How can a small protein cover an oily patch that is ringed with charges and lies beside the polar backbone of a strand? That is the problem posed by this site on the reverse transcriptase/retrotransposon-derived protein RNase H-like domain-containing protein from Austropuccinia psidii MF-1.

The target sequence, possibly a single domain: MTVDRVKVFESLRQSLETAPLLLMPDFKLPFKLYIDSSRDGLGAELHQVHIRNDKPAEGPICFISRHIKPAEARYGASQMECLCFVWALENF

The starting design, a helical minibinder of 93 residues: DLEARYLAAMFRVNHEALGEPPPTDAESAEKIARLAARGIRSLRDVLDLMQFNADQNPEGAEEMYRYIAQLRAALDEGKSADEVAEIMRGFLN

The two are predicted to dock like this:
């Protein structure tokens, strides 16, 4: 499995089928960012909840991942999460 | 504007922590514009997203919650972008 850690996405989608197609972003709606960092890599997913009439439906917009550099492996878990979060904002 | 300064400080601190050169003013403006296109226009918007992410695993998030609360308090007190950057650096130290 080459997918980096996407903890929140895995939890959210285990019992629901993830559509094979990504949602088109609606820039009038809020975005949700899910991140996961580990000793092996950084991962992030950009989602939206699209509201059609009165039924919310959450789905992914985009996925990104990267390797952890040796220098990055020395930060604590919360610090890595913060670094990963900002990195994801930069790259989306 | 003031929100742009907070967001630029956030990117600069992250580059420093990763041993990368600071973004140029043009690079920061481009990143901020991309965030704005997605409805993220302020550091407070970023903190709301960080809170949401932390809530997905609250058992391991105590330090992150304290950090978010510290930054929110700094924004409520009207601290400058440089002062907010110092808070960010302190967290990464």
């Amino acid at each position: 499995m080459t997918v980096d850690r996407v903890k929140v996405f895995e939890s959210l989608r285990q019992s629901l089928e993830t559509a094979p197609l990504l949602l088109m972003p609606d820039f009038k709606l809020p975005f949700k960012l899910y991140i996961d960092s580990s000793r092996d890599g950084l991962g992030a997913e950009l989602h939206q909840v699209h509201i059609r009439n009165d039924k919310p439906a959450e789905g992914p917009i985009c996925f990104i991942s990267r390797h952890i550099k040796p220098a990055e492996a020395r930060y604590g878990a919360s610090q890595m999460e913060c670094l990963c979060f900002v990195w994801a904002l930069e790259n989306f | 504007d003031l929100e742009a300064r907070y967001l630029a400080a956030m990117f600069r601190v992250n580059h420093e922590a990763l041993g990368e050169p600071p973004p140029t003013d043009a690079e920061s403006a481009e990143k901020i514009a991309r965030l704005a296109a997605r409805g993220i226009r302020s550091l407070r918007d970023v903190l709301d997203l960080m809170q949401f992410n932390a809530d997905q695993n609250p058992e391991g998030a105590e330090e992150m919650y304290r950090y978010i609360a510290q930054l929110r308090a700094a924004l409520d007190e009207g601290k400058s972008a440089d002062e907010v950057a110092e808070i960010m650096r302190g967290f990464l130290n």

All structures and binding effects here are model predictions, and experiments might show something different. Edits are always to the binder, and the target's residues are marked as such.

## Mutant 1

Which is predicted to bind more strongly, Met50Ala/Met64Pro or the starting design?

The starting design, by far, and the mutant cannot be placed reliably. Met50 in helix 3 normally covers target Phe85, while Met64 in helix 4 meets target Ser78, Glu81 and Cys82. Alanine removes oily surface and proline disrupts helices, so either could be responsible.

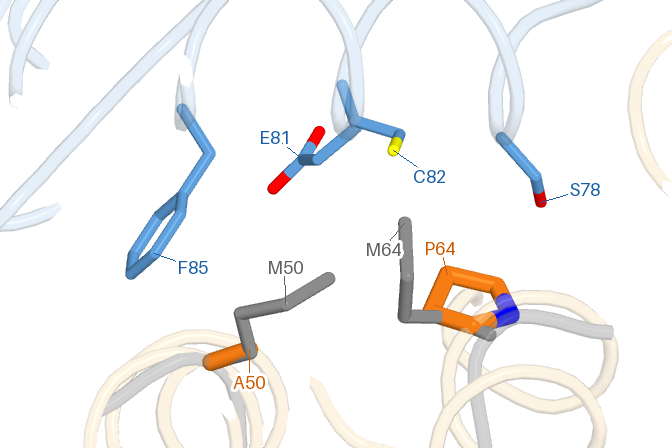
Met50Ala/Met64Pro laid onto the earlier pose near target Ser78, Glu81, Cys82 and Phe85, with old side chains gray, new ones orange and target residues blue. These views use one predicted model apiece and draw its polar contacts as dashes; the text counts only contacts that most of the models share.

## Mutant 2

Following Arg34Ile/Ala37Gly, how does the binder compare with the start?

It is predicted to bind comparably. In helix 2, isoleucine gives up arginine's hydrogen bond to the backbone of target Glu90 and only grazes target Phe92. Glycine loses a faint contact with target Phe27. Neither original contact seems essential.

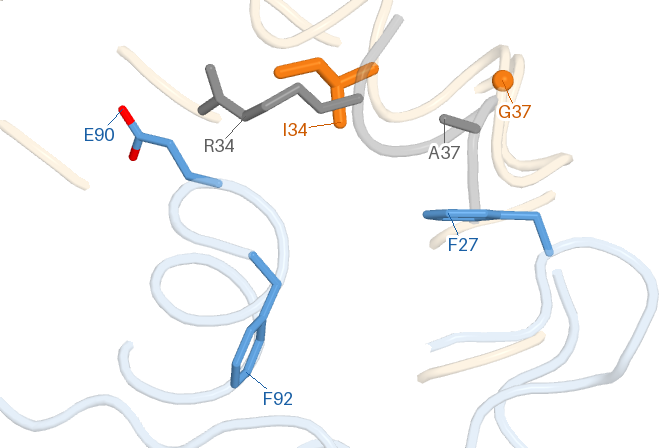
Arg34Ile/Ala37Gly beside target Phe27, Glu90 and Phe92.

## Mutant 3

What's the verdict on Lys31His?

Neutral, with predicted binding unchanged. This helix 2 position trades a salt bridge to target Glu90 for a hydrogen bond and still rests against it, apparently an adequate substitute.

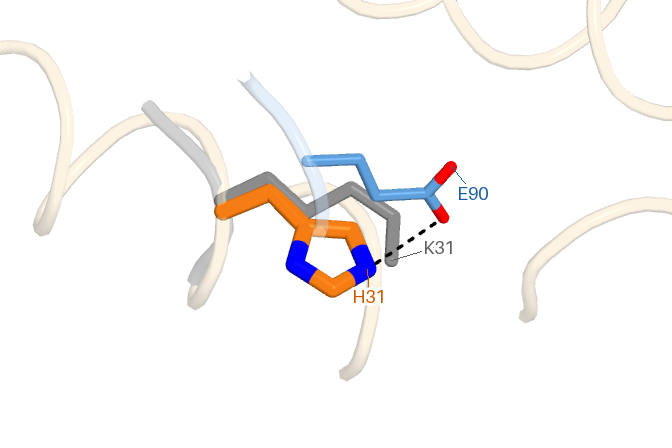
Lys31His beside target Glu90.

## Mutant 4

If we introduce Met10Leu/Ile40Val, should the binder improve?

No, expect no meaningful change. Leucine in helix 1 covers target Val86 as methionine does, a like-for-like hydrophobic swap. Shortening loop residue Ile40 sacrifices only a glancing contact with target Leu89.

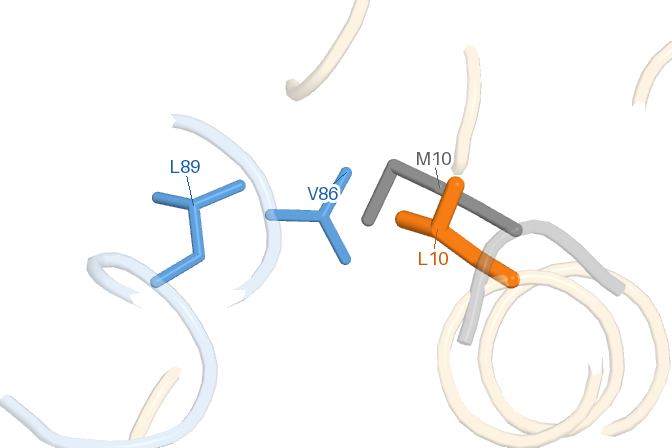
Met10Leu with target Val86 and Leu89.

## Mutant 5

Between Asn14Phe/Ala17Leu and the starting design, which should bind more strongly?

The starting design, by prediction. In helix 1, phenylalanine adds contact with target Cys82 but cannot make asparagine's hydrogen bond to the backbone of target Leu83. Position 17 also loses its backbone bond to target Tyr75. The added bulk may fit poorly, though neither edit is tested alone.

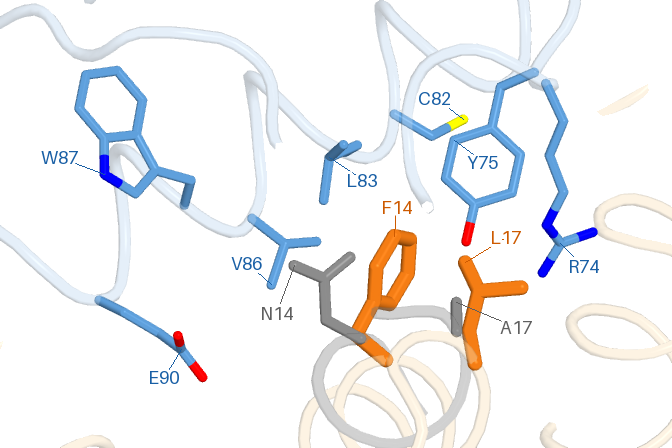
Asn14Phe/Ala17Leu among target Tyr75, Cys82, Leu83 and Val86.

## Mutant 6

How does Leu18Ile/Phe52Ile compare with the start?

It is predicted to bind far worse, with no dependable bound arrangement. Leu18 in helix 1 originally touches target Glu72 and Leu83, and Phe52 in helix 3 lies on target Lys32 and Tyr34. Losing the flat ring is a plausible cause, but isoleucine's branching could also matter at position 18.

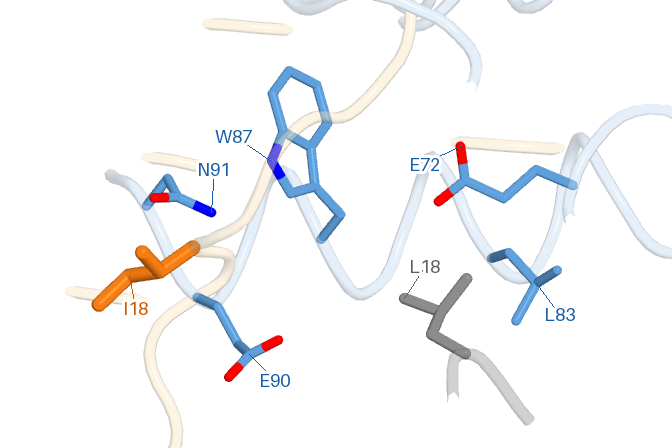
Leu18Ile laid onto the earlier pose near target Glu72, Leu83 and Trp87.

## Mutant 7

What's the verdict on Phe11Arg/Tyr67Lys?

Very unfavourable, with much weaker predicted binding and no trustworthy complex. Phe11 in helix 1 ordinarily covers target Val86 and Glu90, and Tyr67 in helix 4 meets target Cys82. Flexible, charged chains probably replace these rings poorly over largely nonpolar surface.

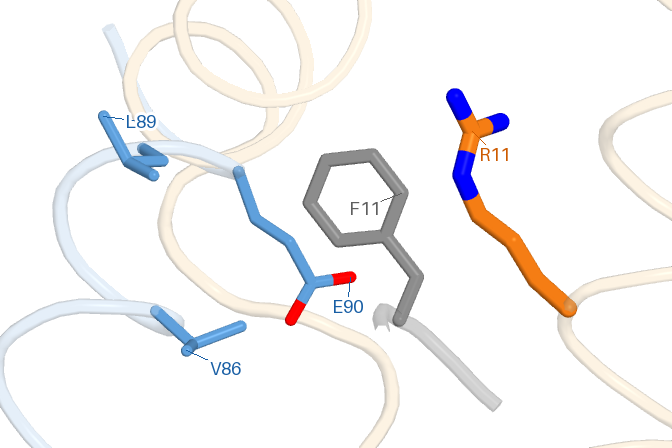
Phe11Arg laid onto the earlier pose near target Val86, Leu89 and Glu90.

## Mutant 8

Should we expect Asn53Glu to improve the binder?

No, expect much the same binding. Glutamate in helix 3 still touches target Ile35, but loses hydrogen bonds to that residue's backbone and to target Glu81, whose negative charge it now approaches. New contacts from binder Leu18 to target Arg66 and Trp87 may compensate.

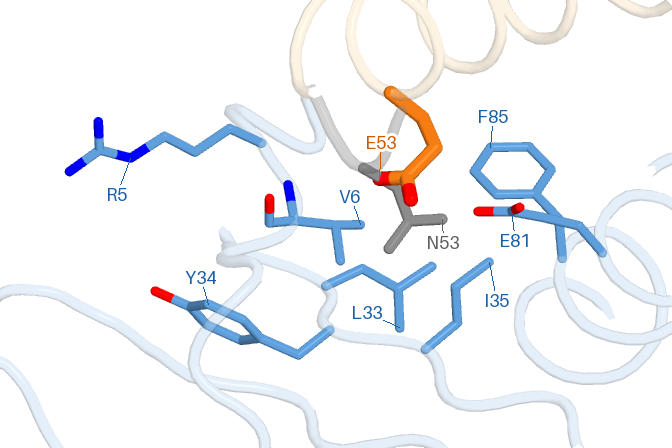
Asn53Glu near target Leu33, Ile35 and Glu81.

## Mutant 9

Which is modelled as the stronger binder, His15Lys/Met64His or the start?

Neither; they look equivalent. Lysine in helix 1 drops the hydrogen bond to target Glu90 and nears the like charge of target Lys69. His64 leaves target Cys82 but keeps target Ser78 and Glu81, and its new hydrogen bond to the serine's backbone perhaps offsets the losses.

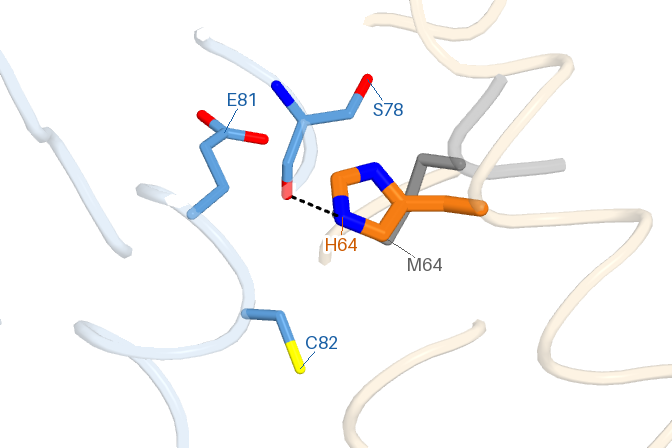
Met64His with target Ser78, Glu81 and Cys82.

## Mutant 10

Following Asn53Val/Phe91His, how does the binder fare against the start?

Its computed binding is far worse. Valine has no polar side chain to bond with target Ile35 or Glu81, and merely brushes target Phe85. In helix 5, His91 retains the backbone bond to target Gln79 but loses packing against it and target Ser78. Weakening two patches together may explain the large drop.

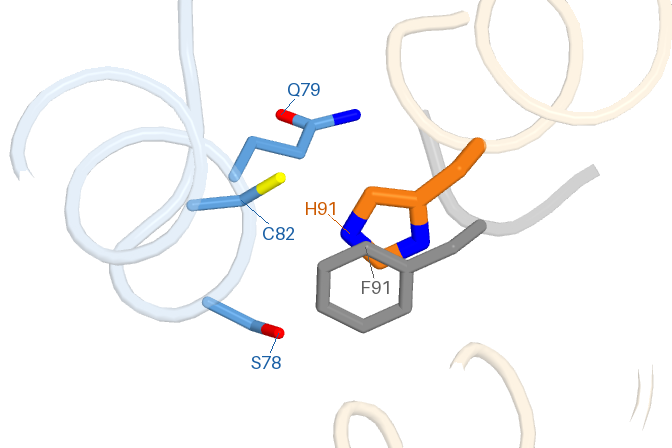
Phe91His with target Ser78, Gln79 and Cys82.

## Mutant 11

What's the verdict on Val46Phe/Phe91Ile?

Unfavourable, with weaker binding predicted. Phe46 in helix 3 adds target Val86 to its contacts with target Phe85 and Leu89. Ile91 keeps the backbone bond but loses the ring's packing on target Ser78, Gln79 and Cys82. That loss may outweigh the gain, or the larger residue 46 may itself be awkward.

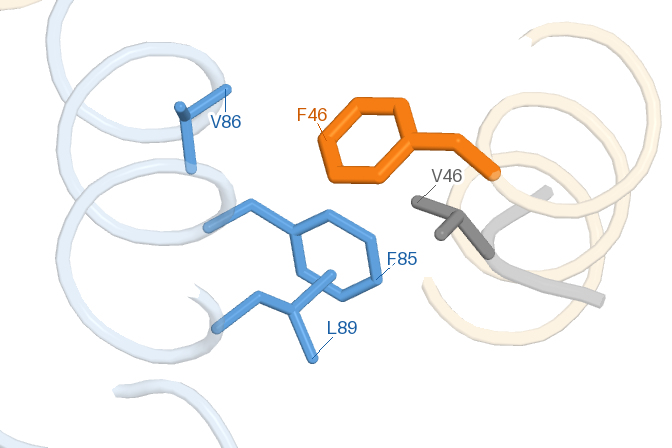
Val46Phe with target Phe85, Val86 and Leu89.

## Mutant 12

Would Phe11Tyr/Lys31His be expected to improve binding?

No, expect no real change. Tyrosine preserves an aromatic ring over target Val86 and Glu90, and His31 again hydrogen-bonds to that glutamate. Both seem to do their predecessors' jobs. The start remains the best design so far.

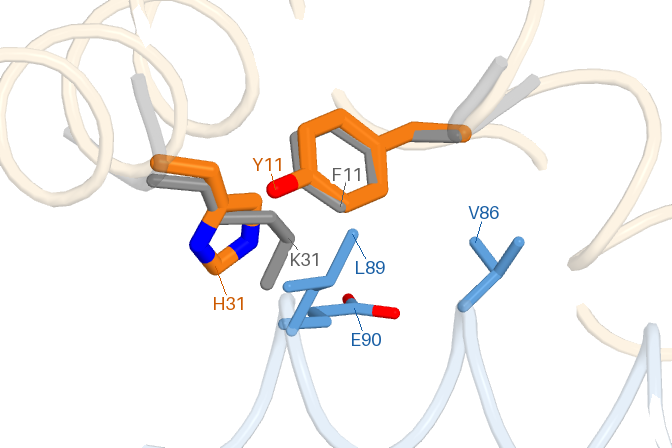
Phe11Tyr/Lys31His beside target Val86, Leu89 and Glu90.

## Mutant 13

Which should bind more strongly, Leu49Ile or the best design so far?

The mutant is predicted to be stronger, and the edit is carried forward. In helix 3, isoleucine keeps target Phe85 and also reaches target Leu33, linking a target helix and strand. Binder Asn53 gains a hydrogen bond to that leucine's backbone while losing one to target Glu81. Moving a methyl branch apparently seats the helix better against the strand.

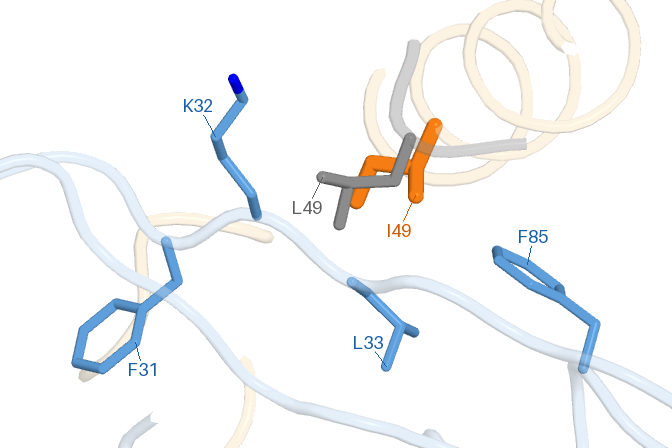
Leu49Ile with target Phe31, Lys32, Leu33 and Phe85.

## Mutant 14

With Asn14Val/Asn53His added, how does the binder compare with the Ile49 design?

It is predicted to bind far worse, and no reliable placement emerges. Before the edits, Asn14 touches target Val86 and Asn53 bonds to the backbone of target Leu33 and Ile35. Valine is a mediocre helix former, and histidine may not match the amide's geometry.

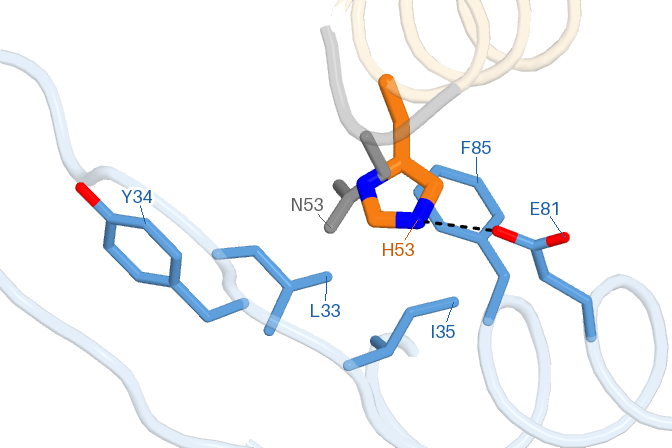
Asn53His near target Leu33, Tyr34 and Ile35.

## Mutant 15

What's the verdict on Asn53His alone?

Unfavourable: modelled binding weakens. Histidine still touches target Ile35 and bonds to target Glu81, but loses the backbone bonds to the strand. Since glutamate is tolerated in the starting design, the rigid ring's fit may matter too. The larger drop in the previous mutant suggests that Asn14Val adds harm there.

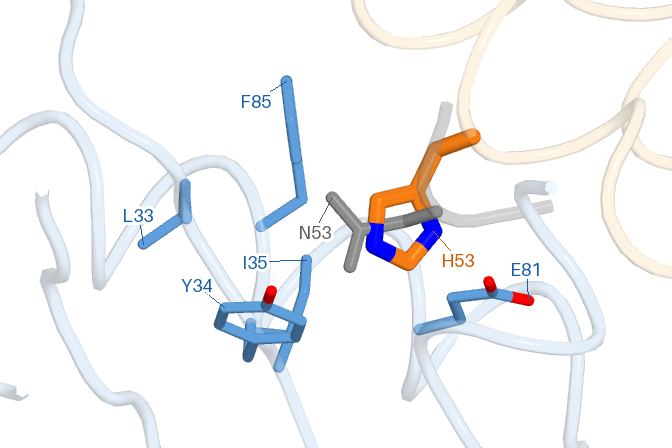
Asn53His with target Leu33, Ile35 and Glu81.

## Mutant 16

If we introduce Leu18Lys/Lys31Phe, should the binder improve?

No, expect a steep decline, with no convincing bound structure. In the best design so far, Leu18 rests on target Glu72 and Lys31 on target Glu90. The new lysine may be repelled by target Arg66 and Lys69, while phenylalanine offers the glutamate no polar partner.

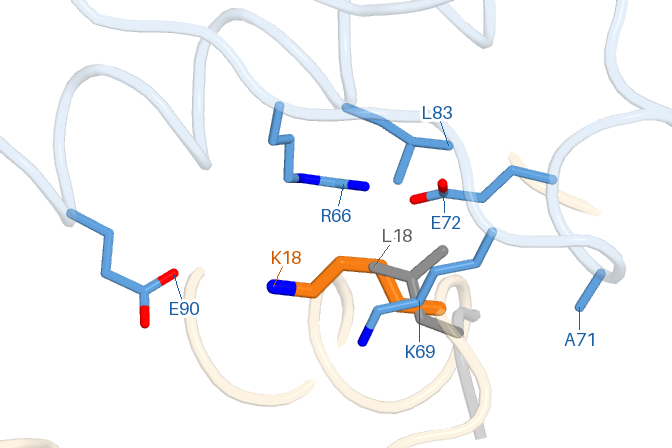
Leu18Lys laid onto the earlier pose near target Arg66, Lys69 and Glu72.

## Mutant 17

Which is predicted to bind more strongly, Arg38Met/Leu92Met or the best design so far?

The mutant comes out stronger in the model, and both edits join Leu49Ile. Met38 in helix 2 keeps target Phe31 and adds target Leu46. Met92 in helix 5 keeps target Gln79 and Leu83 and adds target Tyr75. Flexible, uncharged chains seem to suit both patches, though the credit cannot be divided.

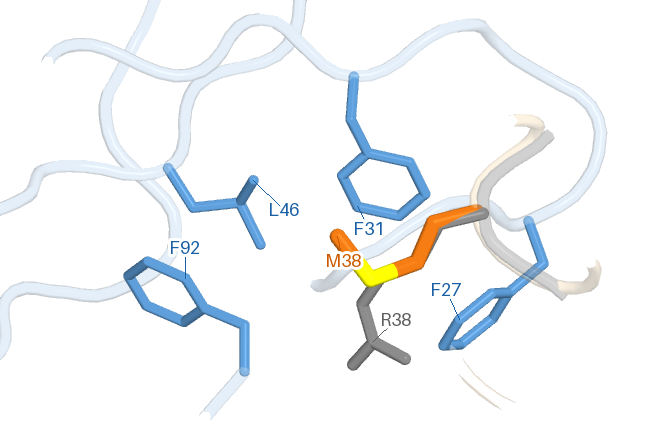
Arg38Met among target Phe27, Phe31, Leu46 and Phe92.

## Mutant 18

Following Phe52His, how does the binder compare with the best design so far?

It is predicted to bind worse. The smaller, more polar ring loses hold of target Lys32 and Tyr34. Binder Ile49 also leaves target Leu33, and binder Asn53 leaves target Ile35, suggesting that phenylalanine helps steady helix 3 along the strand.

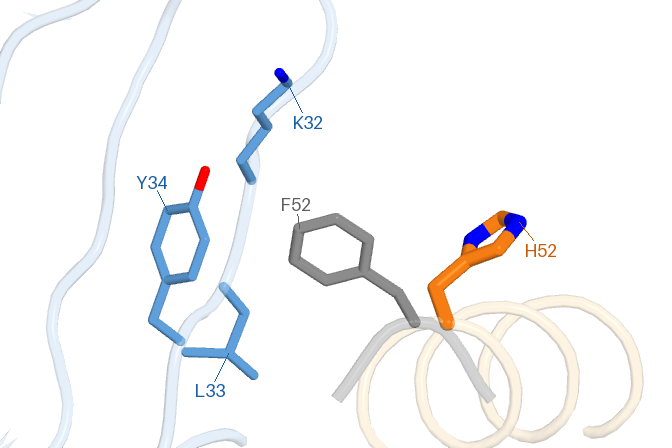
Phe52His beside target Lys32, Leu33 and Tyr34.

## Mutant 19

What's the verdict on Leu18Ser/Arg34Phe?

Neutral in predicted binding, so neither edit is kept. Serine gives up target Leu83 but hydrogen-bonds to target Arg66 and Glu72. Phenylalanine exchanges the bond to the backbone of target Glu90 for packing against target Phe27 and Phe92. The binder shifts and loses some strand contacts, so gains and losses may cancel.

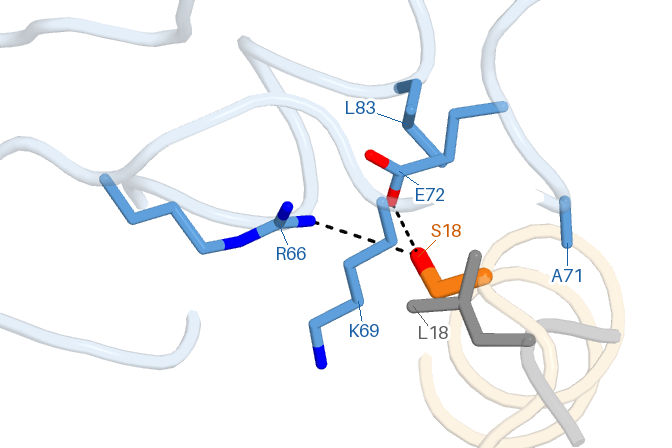
Leu18Ser with target Arg66, Glu72 and Leu83.

## What the target wants

The best design overall carries Arg38Met/Leu49Ile/Leu92Met and is predicted to bind far better than the start.

Its sequence: DLEARYLAAMFRVNHEALGEPPPTDAESAEKIARLAAMGIRSLRDVLDIMQFNADQNPEGAEEMYRYIAQLRAALDEGKSADEVAEIMRGFMN

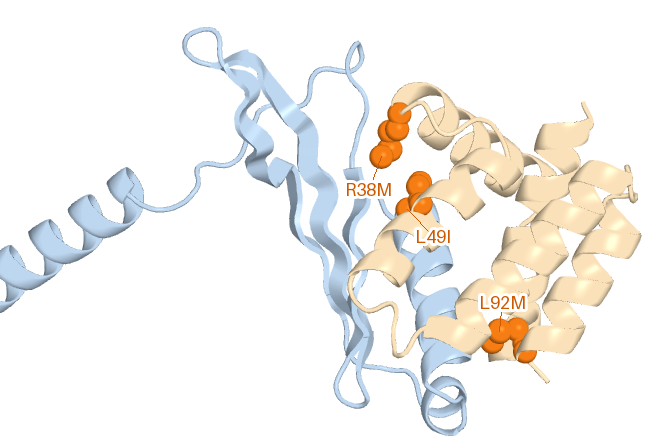
The final complex, with the target pale blue, the binder pale orange and the side chains changed by Arg38Met/Leu49Ile/Leu92Met as orange spheres.

The predictions favor closely fitted hydrophobic cover over target Phe85, Val86 and Leu89, supplied by binder positions 10, 11, 35, 46, 49 and 50. Along the target strand, they favor isoleucine at binder position 49, phenylalanine at 52 and a small hydrogen-bonding amide at 53. The binder's Met38 and Met92, favored as a pair, extend the nonpolar contact, and its Phe91 covers target Ser78, Gln79 and Cys82.

Binder positions 15, 31 and 34, around target Glu90, accept some changes without predicted gain, as do position 10 with leucine and position 11 with tyrosine. The clearest thing to avoid is histidine at 52 or 53. Paired edits also argue, less directly, against proline in helix 4, trimming Met50, positive charge at 11, 18 or 67, hydrophobic replacements for Asn14 and giving up Phe91.